Changes to a nanobody against the ribosomal silencing factor RsfS

The nanobody covered a patch of RsfS from Spirochaetota made of strands, a helical stretch and nearby loops. Aromatic and aliphatic side chains formed much of this surface, with charged groups among them. All structures and binding effects described here came from computation, and none was measured.

Target sequence: MEKTVSLRDAAVQLGKLVQDHKGVDVVVLDVTGRNSWADYFVIATVTSGAHSRGLQKNIYEQLKALDLEIHPARRKLPDGDEWTLIDLGPVIVHLMTPMARGFYDLEKLWFGAPNLLAE

Starting nanobody: QVQLQESGGGSVQAGGSLKLSCAASGRTFSTYVIGWFRQAPGQDREFVATITSIGHTLYADSVKGRFTISRDNAKNTGYLQMNSLKPEDTAVYYCAADERGFPVPPSVYDYWGQGTQVTVSS

Folding the sequences together gives this model.
Amino acid sequence: MEKTVSLRDAAVQLGKLVQDHKGVDVVVLDVTGRNSWADYFVIATVTSGAHSRGLQKNIYEQLKALDLEIHPARRKLPDGDEWTLIDLGPVIVHLMTPMARGFYDLEKLWFGAPNLLAE
Amino acid sequence: QVQLQESGGGSVQAGGSLKLSCAASGRTFSTYVIGWFRQAPGQDREFVATITSIGHTLYADSVKGRFTISRDNAKNTGYLQMNSLKPEDTAVYYCAADERGFPVPPSVYDYWGQGTQVTVSS
């Protein structure tokens, strides 16, 4: 079967999926070449634990279609409400409460990385 | 095979200083993120500070300005300098490390030290 989704496009589509399911202030950061472990960060604010868990379910249901998988060494499911990390190998998803997102401010740690949803 | 060992804990009066060390053995962990956490009796473990593989730092508001995290990759060791200590800083302090090199949730860290007690008396 012909591959139809590049990694960059998969990360962008995942960001849009998160937006469609009411993720707030969604960014898709291109961190390619800024670290050795990941190429794209999808970061979004969630409004509750239930919202976070619902988003996680929607993300997991779409992984096959996006040609993504949970990293084999990190298959345990996240269970925190304030900051959930989903490790998809080259794509890392961060779902965070407003307080956690403001505190950890991951976007400042990756200063200068392009936001692919702003394009 | 990464093992972390904290040292430098102890008792000190309020206003005093301590420097914690987190020595790694088994592998070079210059590409790892290092985090410091603490847990007081009857409370959940809380974040204190983190330093990424490239030297970016983040601090809990309760320690900002008083604590400094650092690393010496040549010695395979992380440090937490704690100044202007307060009784509420009393806790067991844990170092943690993860191979991804960027900040991760506490539940995600692969390696943890045994903890070192810090007691600050008034």

Residues were numbered sequentially along each chain, without an antibody numbering scheme. At the start, the binder's CDR3 laid F102, P103, V104 and P105 against hydrophobic target residues. Its E99 and D110 formed salt bridges with target R74, and its R100 paired with target D87. CDR2 and framework residue F47 met the target's helical stretch.

In step 1, T31A/Y59N/P105M/S107L was predicted to bind far worse than the starting design. Binder P105 had rested against target W83 and L85, whereas T31, Y59 and S107 had only grazed the target. The variant could not be placed reliably. Losing the well-packed proline was a plausible cause, but the combination did not isolate it.

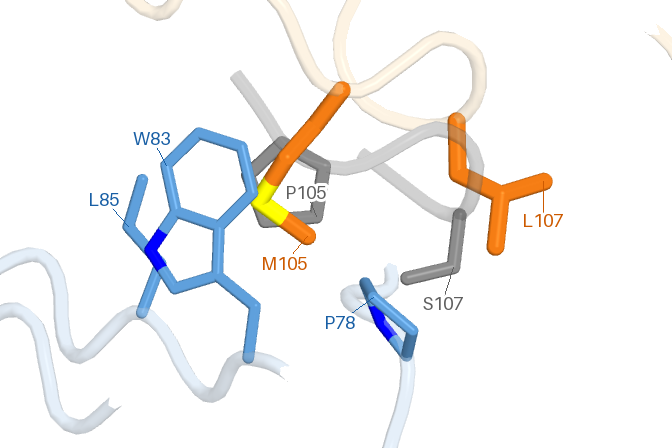
P105M and S107L near target P78, W83 and L85, with old side chains in gray, new ones in orange and target residues in blue. These views use one predicted model apiece and draw its polar contacts as dashes; a bond that most other predictions lack is treated as absent in the text.

Step 2, H56I in CDR2, was predicted to bind about as well as the start and was not kept. Histidine had hydrogen-bonded to the backbone of target L109, and isoleucine leaned against that residue instead. The nonpolar contact may have made up for the lost bond, or neither may have counted for much.

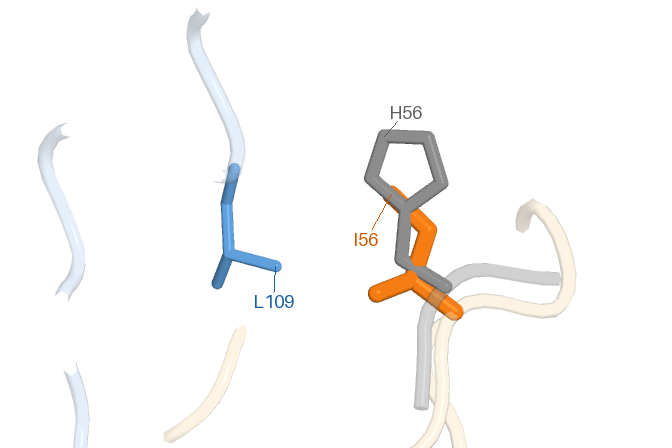
H56I beside target L109.

With P105S alone, in step 3, the nanobody was predicted to bind far more weakly. Proline had contacted W83 and L85 on a target strand, and the serine variant had no dependable pose. Serine is polar and leaves the backbone freer, so it probably cost CDR3 both a hydrophobic contact and some rigidity.

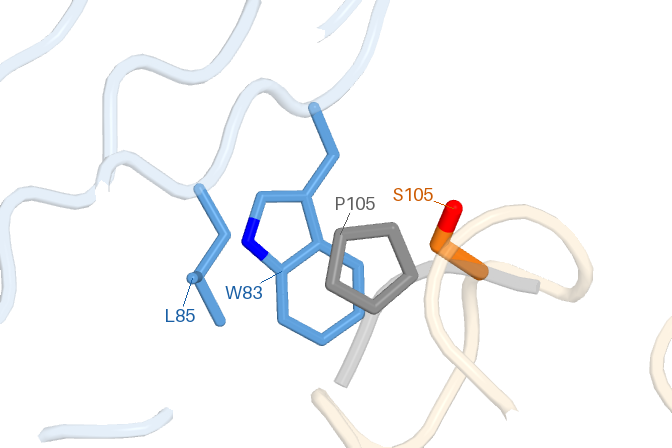
P105S laid onto the earlier design's pose, with target W83 and L85.

Step 4 introduced L58Y in CDR2, which was predicted to bind better and became the best design so far. Leucine had touched target Y104. Tyrosine lay against both F103 and Y104 of the target and hydrogen-bonded to the Y104 backbone. Binder F102 also gained contact with target H94, and binder P103 with target Y104. A ring bearing a hydroxyl seemed well suited to a site offering aromatic neighbours and an accessible backbone.

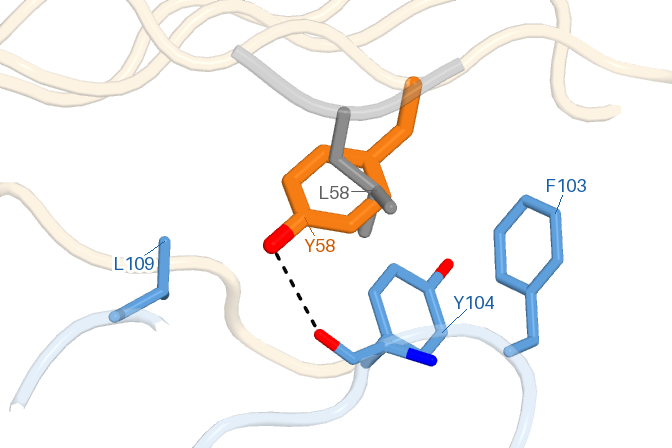
L58Y with target F103, Y104 and L109.

Adding Y59I in step 5 gave a design predicted to bind more tightly still, and it was carried forward with Y58. Both the old and the new CDR2 side chain only brushed target F103, so the contacts did not explain the gain.

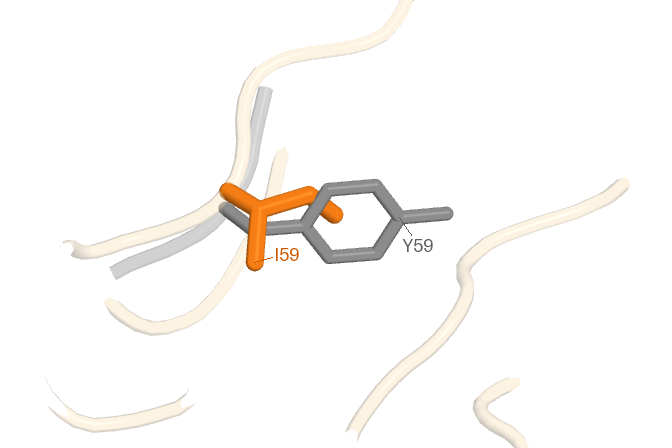
Y59I, with no target residue near enough to draw.

In step 6, R100Y in CDR3 was predicted to bind far worse than the best design so far. Arginine had formed a salt bridge with target D87, which a neutral tyrosine cannot do. That loss was a likely reason, although the variant yielded no trustworthy complex to inspect.

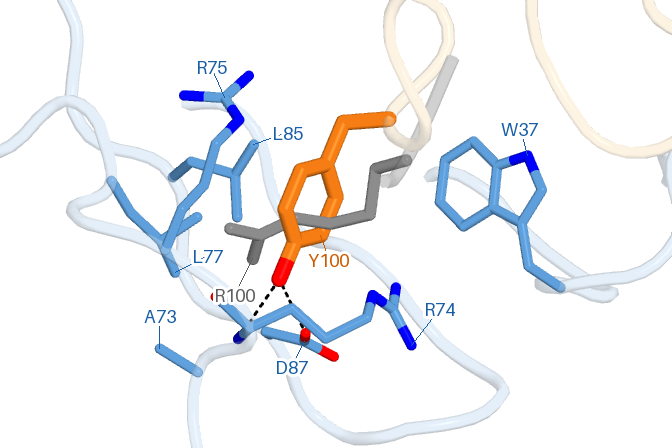
R100Y among target residues including W37, R74, L85 and D87.

The Y58N variant of step 7 was predicted to bind more weakly, so tyrosine stayed. Asparagine still touched target F103 and Y104, but its hydrogen bond went to the backbone of F103 instead of Y104. A backbone hydrogen bond from a small amide was apparently no substitute for tyrosine's bond and broad aromatic face together.

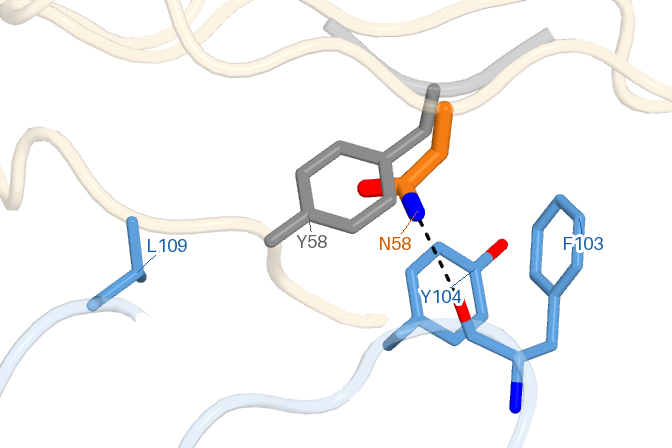
Y58N with target F103, Y104 and L109.

Step 8, I59L, left predicted binding about the same, and I59 was retained. Leucine skimmed target F103 just as isoleucine had. At this fringe of the interface, the branching of the aliphatic side chain seemed to matter little.

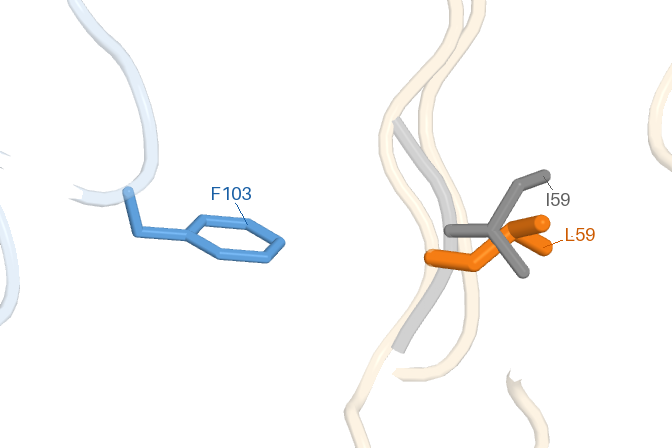
I59L near target F103.

Step 9 combined Y58I/I59F/P103E/S107Y and was predicted to bind far worse. No reliable pose emerged. Binder Y58 lost the ring and hydroxyl it had presented to the target helix, while P103, which had nestled against target Y104, L106 and L109, became an acid. A charge would be expected to sit poorly in that hydrophobic spot. Binder I59 and S107 had made only marginal contact, but no single change could be blamed.

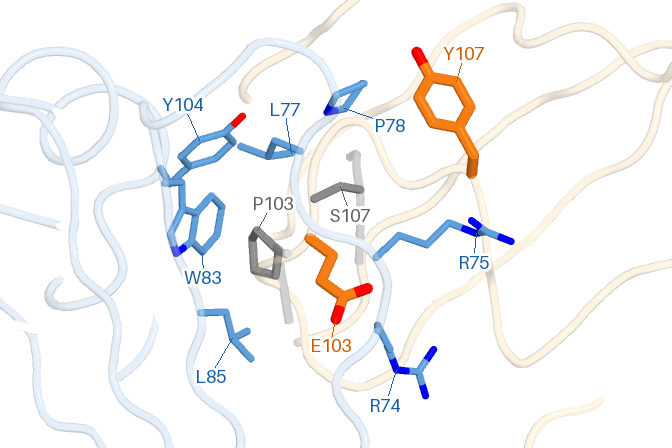
P103E and S107Y among target residues including L77, W83, L85 and Y104.

With Y58V, in step 10, the design was predicted to bind worse. Valine kept contact with target Y104 but lost target F103 and the backbone hydrogen bond, and binder P103 also came away from Y104. Binder F47 gained contact with Y104, and binder R100 gained a backbone hydrogen bond to target W37, but these evidently did not compensate. Valine was probably too short to cover the site, and its side chain cannot hydrogen-bond.

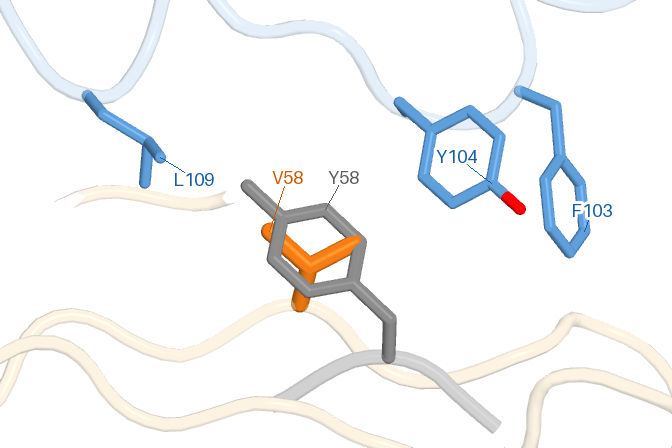
Y58V with target F103, Y104 and L109.

In step 11, the CDR3 set V104A/P105A/S107N/D110E was predicted to bind far more weakly. Binder V104 had sat against target L85, and P105 against target W83 and L85. Binder S107 had only grazed target L77, and D110 had no persistent contact in that design. The variant's placement was uncertain. Trimming the hydrophobic residues to alanine was a reasonable suspect, in keeping with P105S, though the changes were not separated.

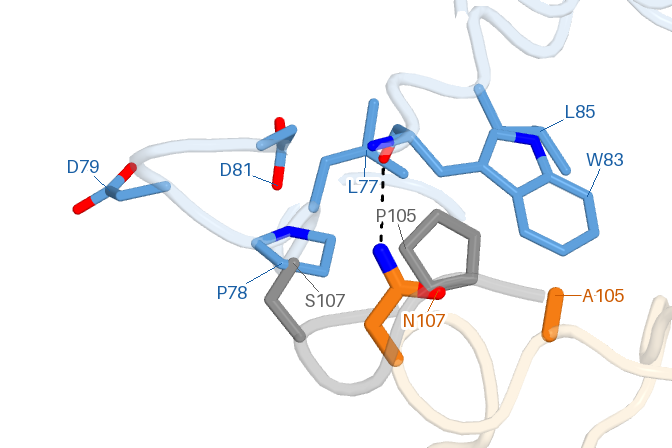
S107N and P105A near target residues including L77, D79, W83 and L85.

Step 12 made I54G/H56N/S107L/V108S, which was predicted to bind better, and all four changes joined Y58 and I59 in the best design so far. In CDR2, position 54 had no lasting target contact before or after, and N56 rested on target L109 as histidine had in the preceding design. In CDR3, the light touch of position 107 moved from target L77 to P78 and D79. Where V108 had brushed target L85, S108 hydrogen-bonded to target D79, which binder P105 now also contacted. A hydroxyl suits an acidic loop residue and may have helped, but the gain belonged to the set as a whole.

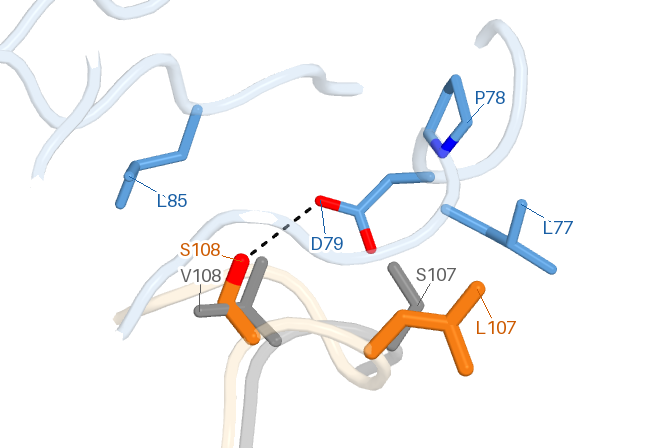
S107L and V108S with target L77, P78, D79 and L85.

Against this new background, R100H in step 13 was predicted to bind far worse. Arginine had lain along target W37 and R74 and reached target D87, despite the nearby positive charge of R74. The histidine variant could not be positioned with confidence. Being shorter and mostly uncharged, histidine was unlikely to maintain the salt bridge.

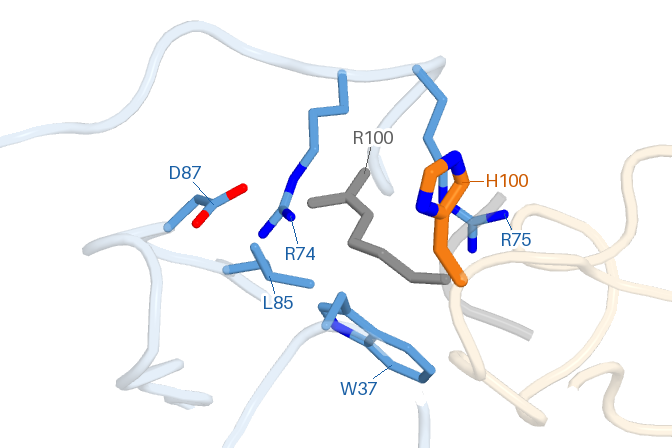
R100H with target W37, R74, R75, L85 and D87.

Step 14 applied R100Y to the same background, and it was predicted to bind far more weakly, again without a dependable pose. Tyrosine could in principle stack on target W37 and avoid repulsion from target R74. Its poor showing, like that of histidine, suggested that a long, positive side chain reaching target D87 mattered more.

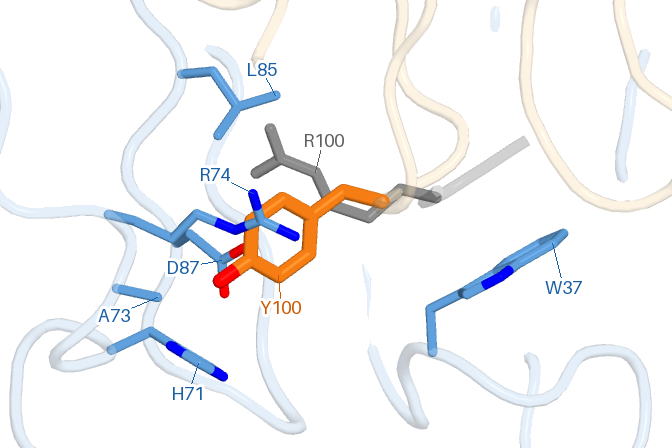
R100Y laid onto the earlier design's pose, among target residues including W37, R74 and D87.

In step 15, Y32F in CDR1 was predicted to bind about equally well and was not adopted. Neither ring made sustained contact with the target, so removing the hydroxyl apparently took nothing from the interface.

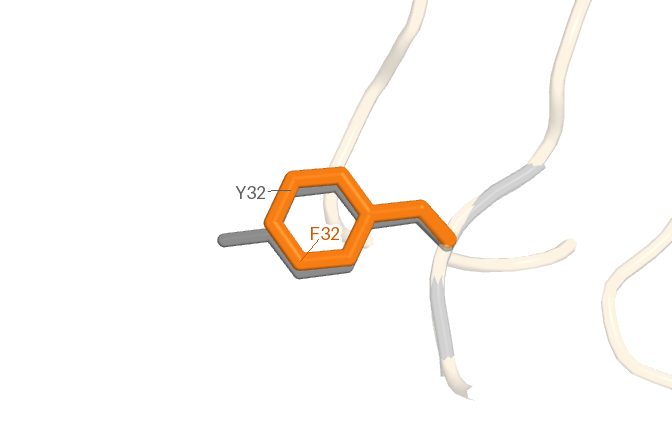
Y32F, with no target residue close enough to show.

Step 16, G55D in CDR2, made no appreciable difference to predicted binding, and glycine stayed. Neither residue engaged the target steadily, which probably explained why the added bulk and charge were tolerated.

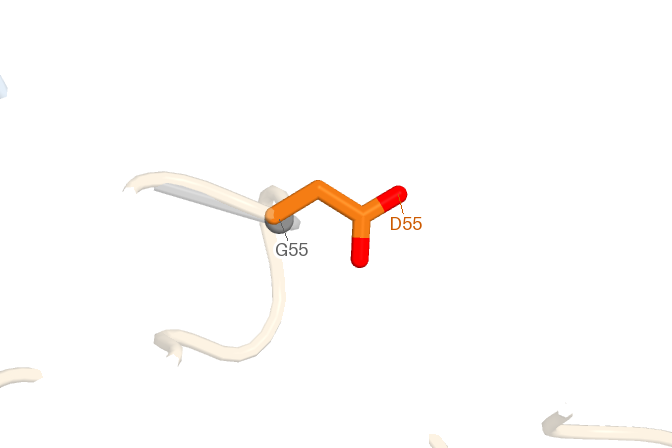
G55D, with no target residue within drawing range.

The G101K variant of step 17 was predicted to bind far worse. Glycine had lightly touched target W37, lysine lightly touched target S36 and W37, and binder E99 gained packing against W37. These contacts did not account for so large a drop. One possibility was that CDR3 needed glycine's small size or backbone freedom between R100 and F102.

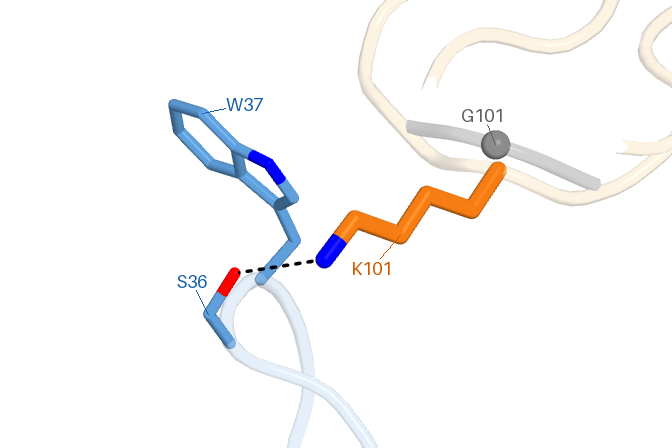
G101K beside target S36 and W37.

In step 18, E99D/G101P/F102L/L107I was predicted to bind far more weakly, and no reliable complex was obtained. Binder E99 had made a backbone hydrogen bond to target W37 and a salt bridge with target R74. Binder F102 had fitted against target W37, F41, I92 and H94, while L107 had only skimmed target P78 and D79. A shorter acid, a constrained backbone or the missing aromatic ring could each have contributed.

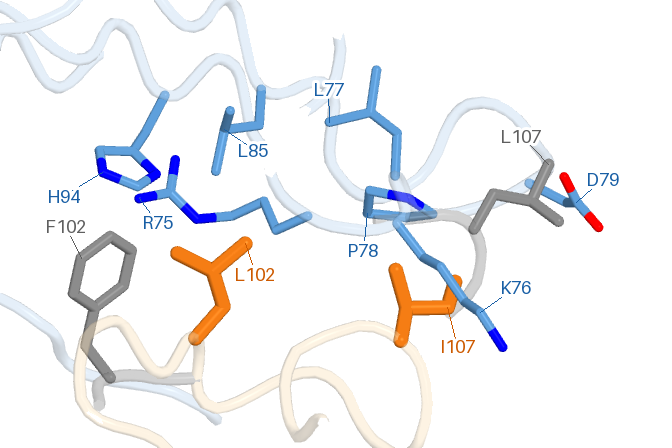
F102L and L107I among target residues including P78, D79, L85 and H94.

The best design overall was the one from step 12, carrying I54G/H56N/L58Y/Y59I/S107L/V108S. It was predicted to bind far better than the starting nanobody, and its interface was modelled with confidence.

Final nanobody: QVQLQESGGGSVQAGGSLKLSCAASGRTFSTYVIGWFRQAPGQDREFVATITSGGNTYIADSVKGRFTISRDNAKNTGYLQMNSLKPEDTAVYYCAADERGFPVPPLSYDYWGQGTQVTVSS

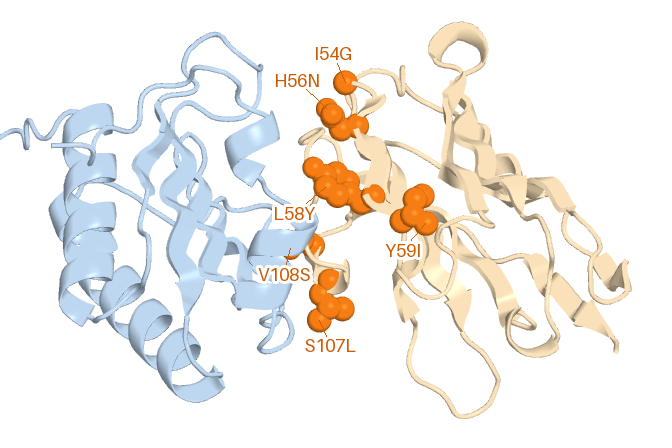
The whole final complex, with the target in pale blue, the binder in pale orange and the side chains that differ from the start as orange spheres.

Taken together, the predictions favored a binder that kept the core of CDR3 intact. That meant arginine at 100 to reach target D87, glycine at 101, and proline at 105 against target W83 and L85. Binder F102, P103 and V104 supplied further hydrophobic packing, while the acids E99 and D110 paired with target R74, and D110 also with target K76 in the final model. Those five residues were changed only in combinations, so their individual importance remained an inference.

Around that core, the predictions favored tyrosine at binder position 58, covering target F103 and Y104 and bonding to the backbone, and an aliphatic residue at 59. Serine at 108, facing target D79, was favored as part of a set with G54, N56 and L107. Binder positions 32, 55 and 56 tolerated the single changes tried. The predictions argued against smaller side chains at 58, histidine or tyrosine at 100, lysine at 101, serine at 105, and combinations that shrank or charged the hydrophobic stretch of CDR3.